# Editing a minibinder against a Verrucomicrobiaceae DMP19 domain protein

The target was a DNA mimic protein DMP19 C-terminal domain-containing protein from Verrucomicrobiaceae, possibly just one domain of it. The site combined its N-terminal helix with the helical stretch and loop near its C terminus.

Target sequence: MAVRFYWFKAELNNGGLPQYFWNSSGAFTADQIADLAKIGCQTESEILCSAARKLFGSVTPPTDTTERRTQIQAFYGTHPFNDDDDQERLLQLDGKDDLRSETSHLQDNQKAIAEALCAWFRSNSLFFTRLKDKP

Starting minibinder, 83 residues: MSKKKITLLFEQEDGRGSMLVIVFKEVAEEILERLDEIEDEDVIAEEVEEIVKEAAEKYGDTPKVYNNAGFKPFKKKDIEVLQ

A model of the two together, with the target as the first chain:
């Protein structure tokens, strides 16, 4: 759970939802949708779900990285794709991001997501401890 | 010596940056103890990484550190200890 939210945030901030789905984090999209709902971020869960349906036709992107990347390339257009340095640049160059609205909402609500995650751990951890300001 | 791993989660107030530190309980306790002594919060991330390196060697840990905060500081109040 915590590691999934870490990668969700890291990928979202670096390259938005297209990068999130492109990288290994994308294999865990269904878990991330469920995690967002679990912590009370229902709107953000539905936005991630909507983005996955738009790009893959399903809330469950392929867990196989090659298959998932093939579907992303099919959505954005026919660019040559291999393991060279131009791969990330080609995604950015083709990247009039049809997922811009979804990405922007998730980025703009990162504070609320982080607060909900921490609140969920405080409520559901038997061994929760936090450093606090002095009384 | 505990074989159990503890996760320290650092969340920035604006929710943009996070750090996860997955270490033995003894390493986590040493991190928390040494962080109490830090007056300059701008060095927390660097100090944590140094403590992890030192204490992992001492306790035979194979630690994992994830950090996407860039140059923004973490604060002491941002730390959550997870099981």
């Amino acid at each position: 759970m915590a590691v999934r939210f870490y990668w969700f945030k890291a990928e979202l901030n670096n390259g938005g939802l297209p990068q999130y789905f492109w990288n290994s984090s994308g294999a865990f999209t269904a878990d991330q949708i469920a995690d967002l709902a679990k912590i009370g971020c229902q709107t953000e869960s539905e936005i991630l779900c909507s983005a996955a349906r738009k790009l893959f036709g399903s809330v469950t992107p392929p867990t196989d990285t090659t298959e998932r990347r093939t579907q992303i390339q099919a959505f954005y257009g026919t660019h040559p794709f291999n393991d060279d340095d131009d791969q990330e640049r080609l995604l950015q160059l083709d990247g009039k991001d049809d997922l811009r609205s979804e990405t922007s909402h998730l980025q703009d609500n990162q504070k609320a997501i982080a607060e909900a995650l921490c609140a969920w751990f405080r409520s559901n951890s038997l061994f929760f401890t936090r450093l606090k300001d002095k009384p | 010596m505990s074989k159990k791993k503890i996760t320290l989660l650092f969340e920035q107030e604006d929710g943009r940056g996070s750090m996860l530190v997955i270490v033995f309980k003894e390493v986590a306790e040493e991190i928390l103890e040494r962080l109490d002594e830090i007056e300059d919060e701008d060095v927390i991330a660097e100090e944590v990484e140094e403590i992890v390196k030192e204490a992992a060697e001492k306790y035979g840990d194979t630690p994992k550190v994830y950090n996407n905060a860039g140059f923004k500081p973490f604060k002491k109040k941002d730390i959550e200890v997870l099981q």

Nothing was measured experimentally; all structures and binding effects were computational predictions.

At the start, binder L20, Y66 and N68 gathered around target Y6, which also formed a hydrogen bond with the backbone of binder N67. Binder E11, G15 and S18 made polar contacts with target K9. Farther along, binder E80 formed a salt bridge with target R122, and binder L82 lay against target F121. Each mutant was built on the best design so far, the incumbent, and compared with it.

## K77E

The predicted verdict on K77E was an equivalent binder. The loop lysine had only grazed target L131, and glutamate found no lasting partner, while binder Y66 picked up target V3. Charge seemed to matter little here, and the starting design remained the incumbent.

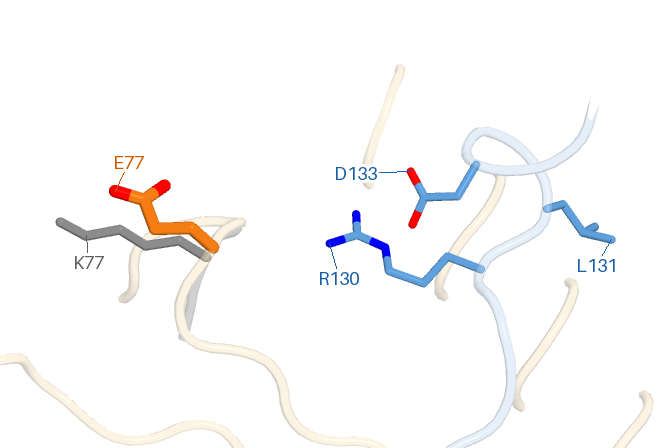
K77E near target R130, L131 and D133, with the old side chain gray, the new one orange and target residues blue. Each close-up shows one of several predicted models, with close polar atoms joined by dashes; the text counts only contacts that most of the models share.

## N68K

With N68K, modelled binding worsened. The loop asparagine had rested against target Y6, whereas the lysine mutant could not be placed reliably. A longer, charged side chain may have fitted poorly beside that ring.

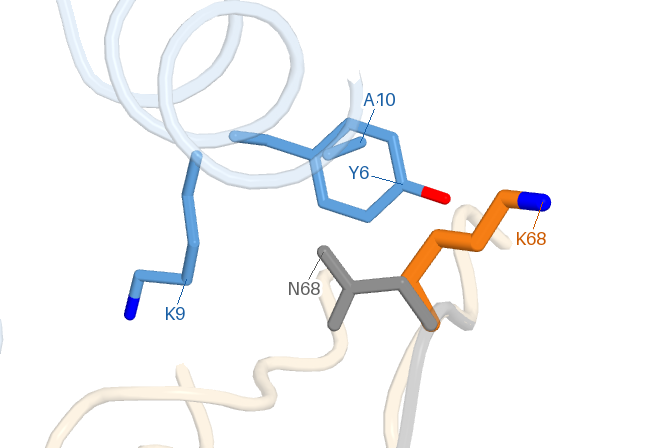
N68K with target Y6, K9 and A10.

## S18R

The S18R mutant was a far weaker predicted binder than the incumbent. Serine, on the second strand, had hydrogen bonded to target K9; with arginine, no dependable binding mode emerged. Putting a bulky cation beside that lysine plausibly caused both crowding and repulsion.

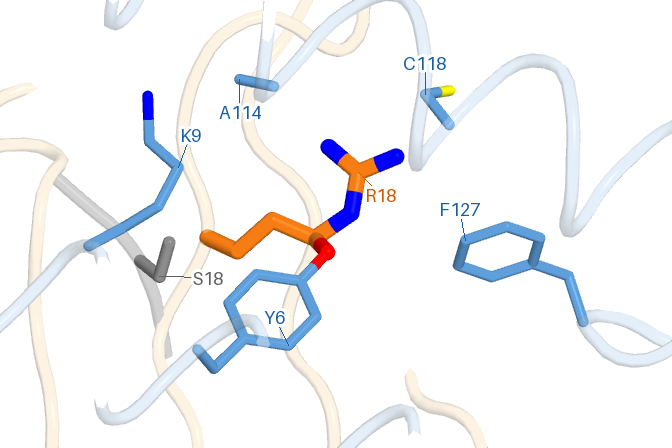
S18R with target Y6, K9, A114, C118 and F127.

## E41D+E46D+Q83N

E41D+E46D+Q83N was predicted to preserve affinity. Neither acidic position engaged the target, before or after shortening. At the binder's C terminus, glutamine had leaned on target F127, while asparagine only brushed target L126. Binder Y66 gained target V3, and binder S18 lost its hydrogen bond to target K9. None of the edits was kept.

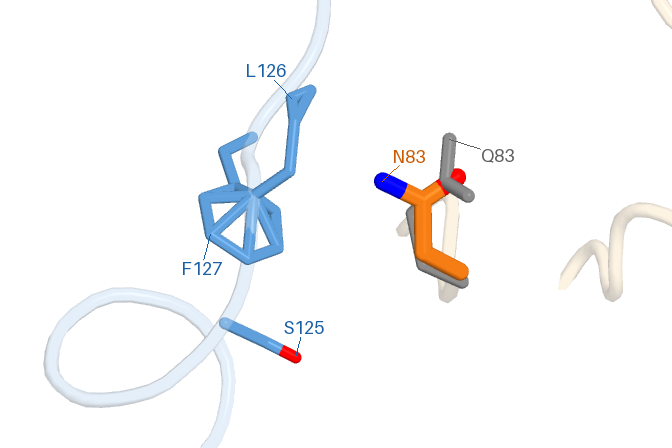
Q83N beside target S125, L126 and F127.

## K77Q

For K77Q, the computed verdict was no real change. Glutamine gave up the lysine's faint touch on target L131 and made nothing new. As with glutamate, a polar replacement appeared tolerable, and the incumbent stood.

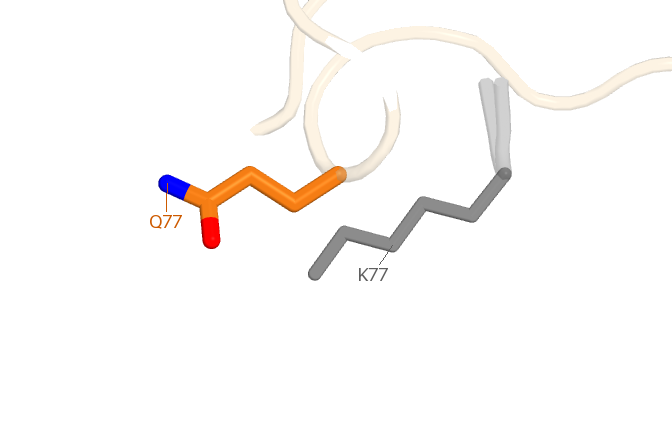
K77Q, with the old binder laid onto the new pose and no target residue near enough to draw.

## L32M

When L32M was made, predicted binding held. Leucine in the first helix had sat against target L131, a contact the more flexible methionine did not maintain. Binder Y66 gained target V3, perhaps compensating. Leucine stayed.

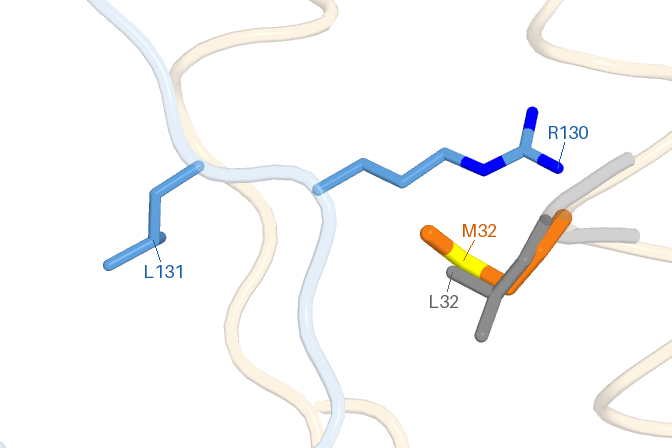
L32M near target R130 and L131.

## F24S

The F24S mutant was a stronger predicted binder and became the incumbent. Neither side chain at this loop position had a lasting target contact. Elsewhere, however, binder T7 settled against target F121 and binder L9 against target L117 and C118, while binder S18 lost its hydrogen bond to target K9. Removing the bulky ring may have let the first strand seat better on this hydrophobic patch.

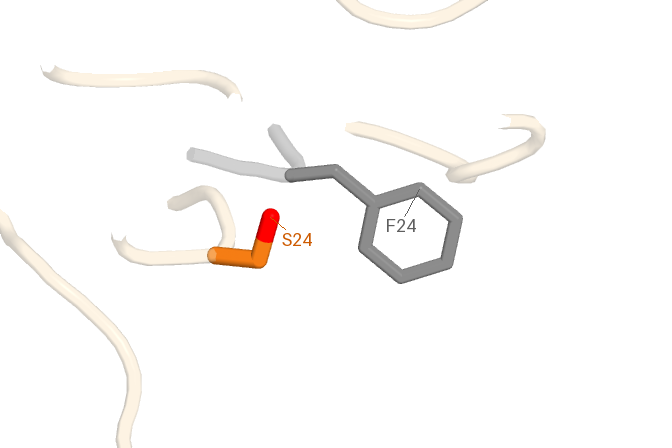
F24S, with no target residue close enough to draw.

## I6Y

I6Y was predicted to enhance affinity over the incumbent and was carried forward with F24S. Isoleucine, on the first strand, had skimmed target F127, and tyrosine made no consistent contact in this model. An aromatic ring could suit that neighborhood, but the contacts did not explain the gain.

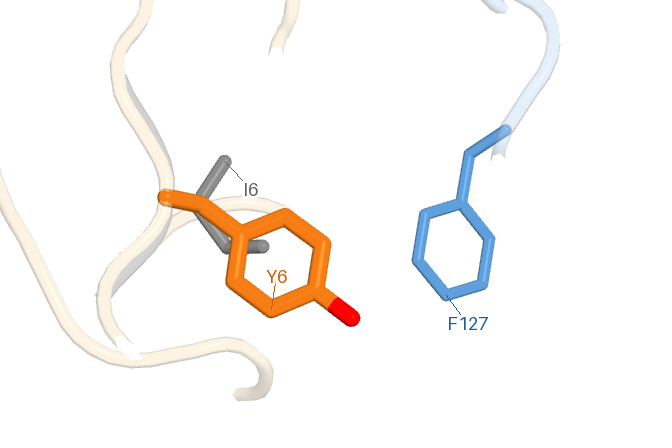
I6Y beside target F127.

## K76R

The predicted verdict on K76R was an impaired binder. The loop lysine had lightly touched target L131, whereas arginine came close to the positive charge of target K134. Binder T7 and E80 lost their packing against target F121, as did binder S18 against target K9. Repulsion may have made this normally conservative swap costly.

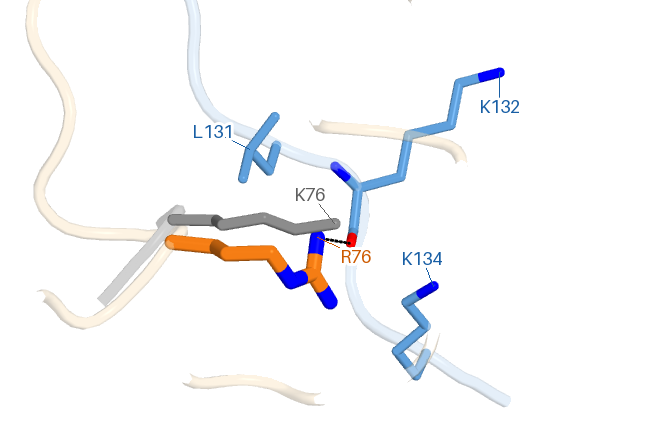
K76R with target L131, K132 and K134.

## E13K+R16S+K76R

With E13K+R16S+K76R, modelled binding worsened sharply. These loop positions had supplied a backbone hydrogen bond from binder R16 to target N13 and marginal contacts from binder E13 and K76 to target K111 and L131, respectively. The mutant had no trustworthy placement. A new lysine near target K111 could have been repelled, but K76R had already hurt alone, and the other edits were not isolated.

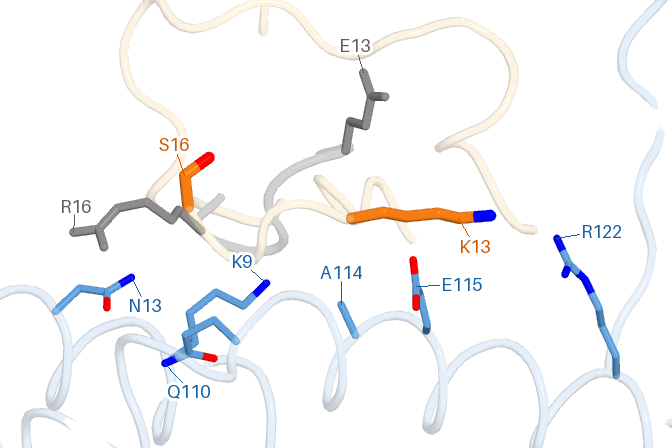
R16S and E13K with target K9, N13, Q110, A114, E115 and R122.

## K77L

The K77L mutant was a far weaker binder by prediction. Leucine dropped the slight contact with target L131, and other losses spread widely: binder T7 left target F121, binder L9 left target C118, and binder D36 left target L131. Since glutamate and glutamine had been tolerated, albeit on the starting design, a hydrophobic side chain disturbing this loop seemed a likelier cause than the missing charge.

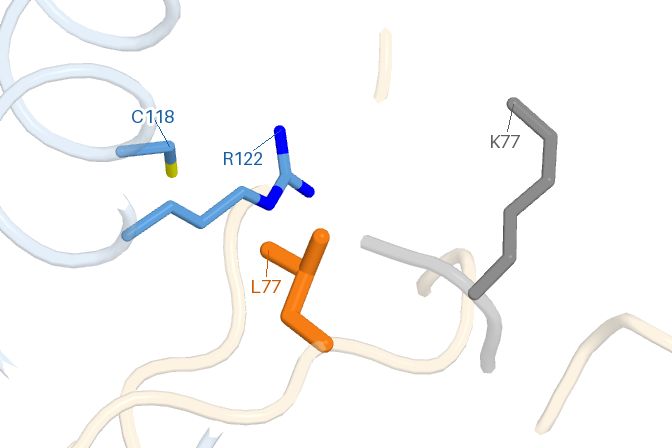
K77L with target C118 and R122, the old binder laid onto the new pose.

## N67Y

N67Y was predicted to reduce affinity greatly. Asparagine, on the third strand, had made a backbone hydrogen bond to target Y6, and the mutant's position on the target was uncertain. Tyrosine offers the same backbone groups, so the trouble probably came from accommodating its ring.

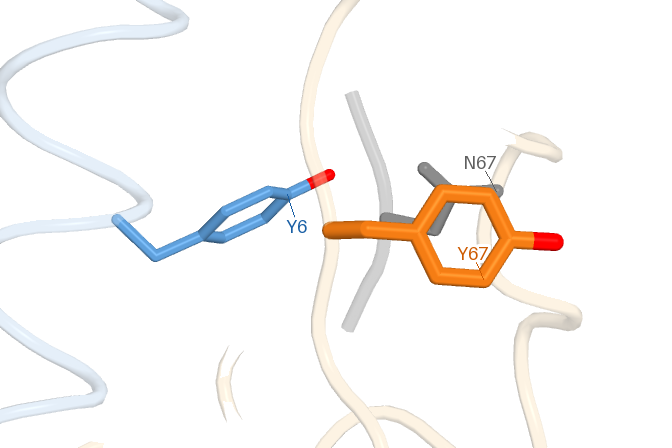
N67Y beside target Y6.

## D36E

For D36E, the computed verdict was an equivalent binder. Aspartate in the first helix had lain against target L131, while the longer glutamate held no regular contact. That contact appeared dispensable on its own, and the incumbent was unchanged.

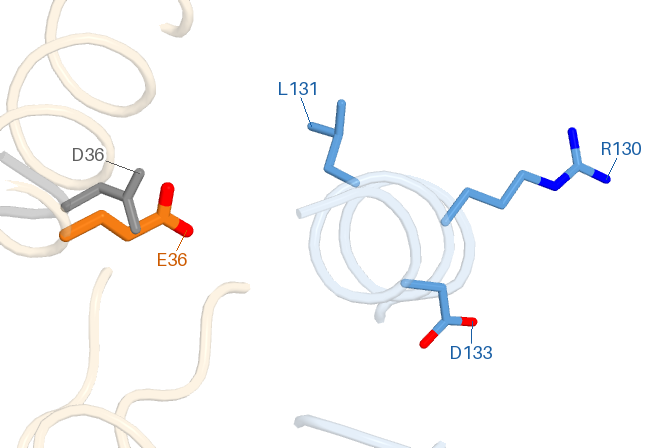
D36E near target R130, L131 and D133.

## R16Y+K77P+L82I

Under R16Y+K77P+L82I, predicted binding fell steeply. Binder Y16 kept the backbone hydrogen bond to target N13 and added packing against target N13 and Q110, and binder D78 gained a salt bridge to target R122. Proline lost the lysine's passing contact with target L131.

On the fourth strand, binder L82 had nestled among target W120, F121, N124 and S125, but the beta-branched isoleucine held none of them. Binder T7, L9 and E11 also lost packing with target F121, C118 and A114, respectively. These losses plausibly outweighed the gains, though no single edit could be blamed.

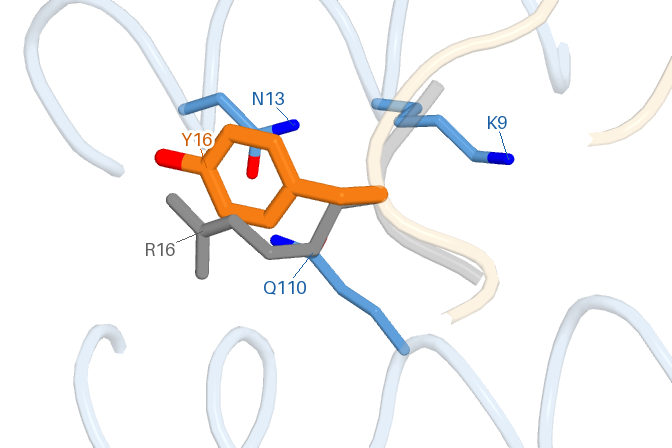
R16Y with target K9, N13 and Q110.

## E29Q+N67Y+K76W

The E29Q+N67Y+K76W mutant was a much weaker predicted binder. Binder Q29, in the first helix, just reached target F127, and W76 traded the lysine's light contact with target L131 for packing against target K132. Binder Y67 retained the backbone hydrogen bond to target Y6, but binder L9 lost target C118. N67Y was the natural suspect given its result alone, although its companions may have contributed.

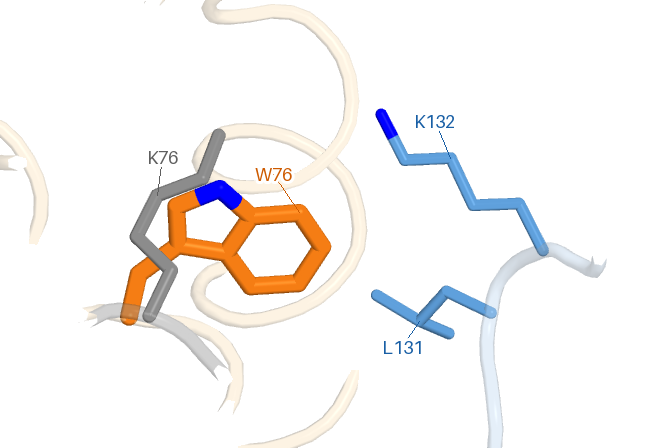
K76W beside target L131 and K132.

## L82K

Compared with the incumbent, L82K was predicted to reduce affinity. Lysine still lay against target W120 and F121 but gave up leucine's contacts with target N124 and S125, and binder S18 came off target K9. Its methylene chain probably mimicked leucine only partly, while bringing a charge to an aromatic patch.

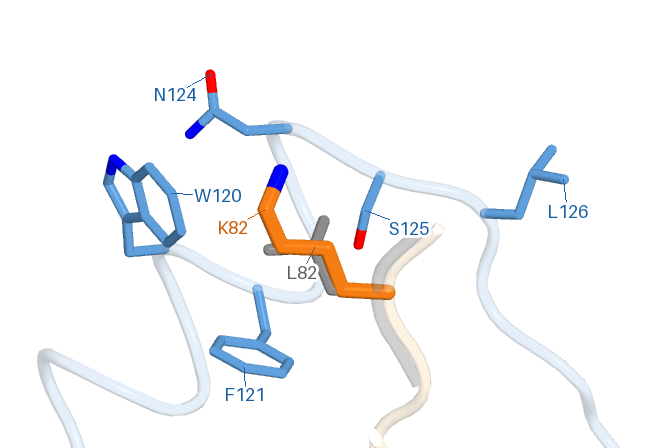
L82K with target W120, F121, N124, S125 and L126.

## Q12N+D40E+K64E

The predicted verdict on Q12N+D40E+K64E was an improved binder, and all three edits joined F24S and I6Y in the incumbent. Binder positions 12 and 40 lay in loops and 64 on the third strand, none in sustained contact with the target before or after. Altered loop preferences or the more negative net charge might have helped, but the contacts offered no explanation and no edit was tested separately.

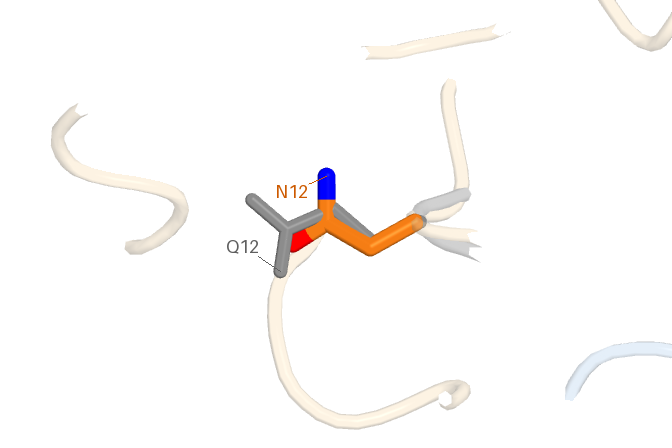
Q12N, with no target residue within drawing range.

## Y66V+K77W+D78L

With Y66V+K77W+D78L, modelled binding became far worse. Binder Y66, on the third strand, had spanned target V3, Y6 and W7, whereas valine reached only target Y6. Tryptophan lay against target K134 where lysine had grazed target K132, and leucine brushed target C118 where aspartate had lacked a firm partner.

The binder shifted, bringing its S18 onto target Y6 while pulling its T7 from target F121 and its L9 from target L117 and C118. Both the lost aromatic surface and a greasier loop were plausible causes, and they could not be separated.

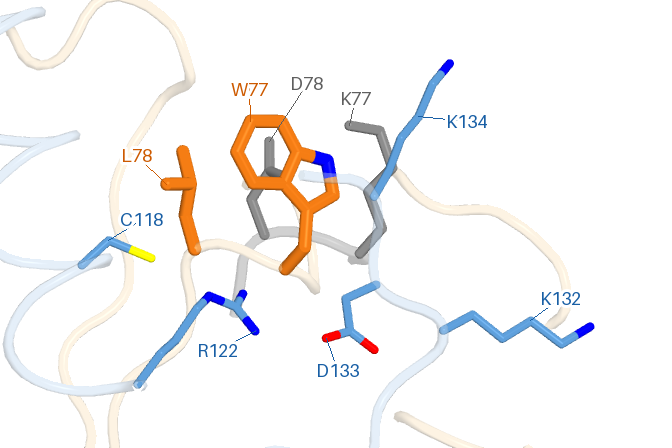
K77W and D78L with target C118, R122, K132, D133 and K134.

## Y6N

The Y6N mutant was a weaker predicted binder, so tyrosine stayed. In this incumbent, binder Y6 rested against target F128, which the small, polar asparagine failed to hold. That suggested a benefit from aromatic packing here, consistent with the I6Y result even though the contact had not been evident then.

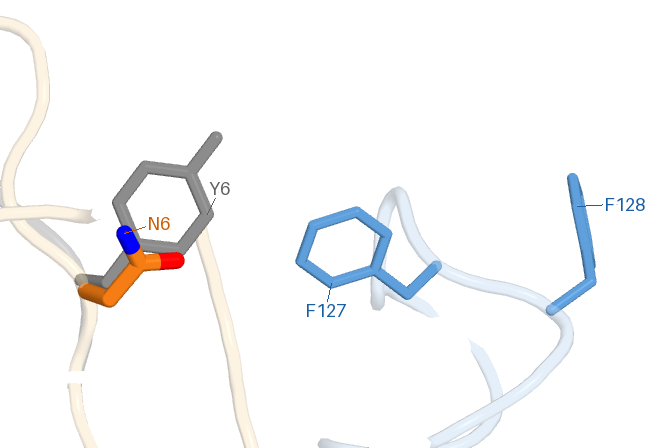
Y6N near target F127 and F128.

## The overall best: I6Y+Q12N+F24S+D40E+K64E

The best design was predicted to bind far better than the starting one, and its interface was modelled with confidence.

Final sequence: MSKKKYTLLFENEDGRGSMLVIVSKEVAEEILERLDEIEEEDVIAEEVEEIVKEAAEKYGDTPEVYNNAGFKPFKKKDIEVLQ

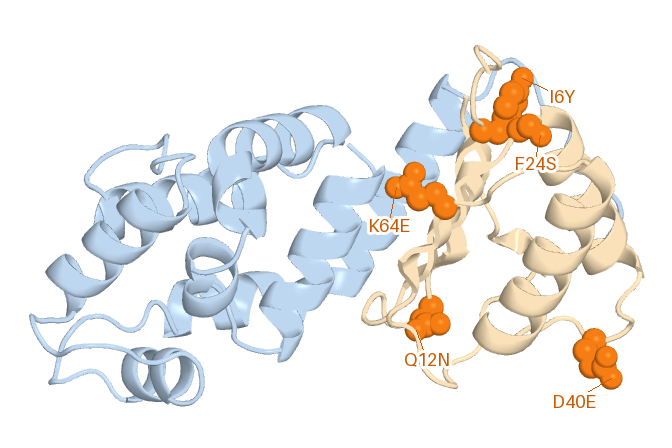
The final complex, with the target pale blue, the binder pale orange and side chains that differ from the start as orange spheres.

## What this target wanted from a binder

The predictions favored hydrophobic and aromatic cover on both parts of the site. Binder L20 and Y66 covered target V3 and Y6, with Y66 also reaching target W7. Binder T7, L9 and L82 surrounded target F121, L9 also met target L117 and C118, and binder Y6 lay on target F128. Tyrosine was preferred at binder position 6 and leucine at 82. Packing by T7 or L9 repeatedly disappeared in mutants with weaker predicted binding.

The favored design also kept salt bridges from binder E11 to target K9 and from binder E80 to target R122 and R130, though neither glutamate was edited. Backbone hydrogen bonds linked binder G15, R16, N67 and V81 to target K9, N13, Y6 and S125, respectively. Small polar residues at binder positions 18, 67 and 68 fared better than the larger replacements tried.

The models argued against arginine at binder 18 or 76, lysine at 68 or 82, tyrosine at 67, and hydrophobic residues at 77, where polar ones were tolerated. They also favored exploring beyond the interface, since none of the retained edits made a lasting target contact when first introduced.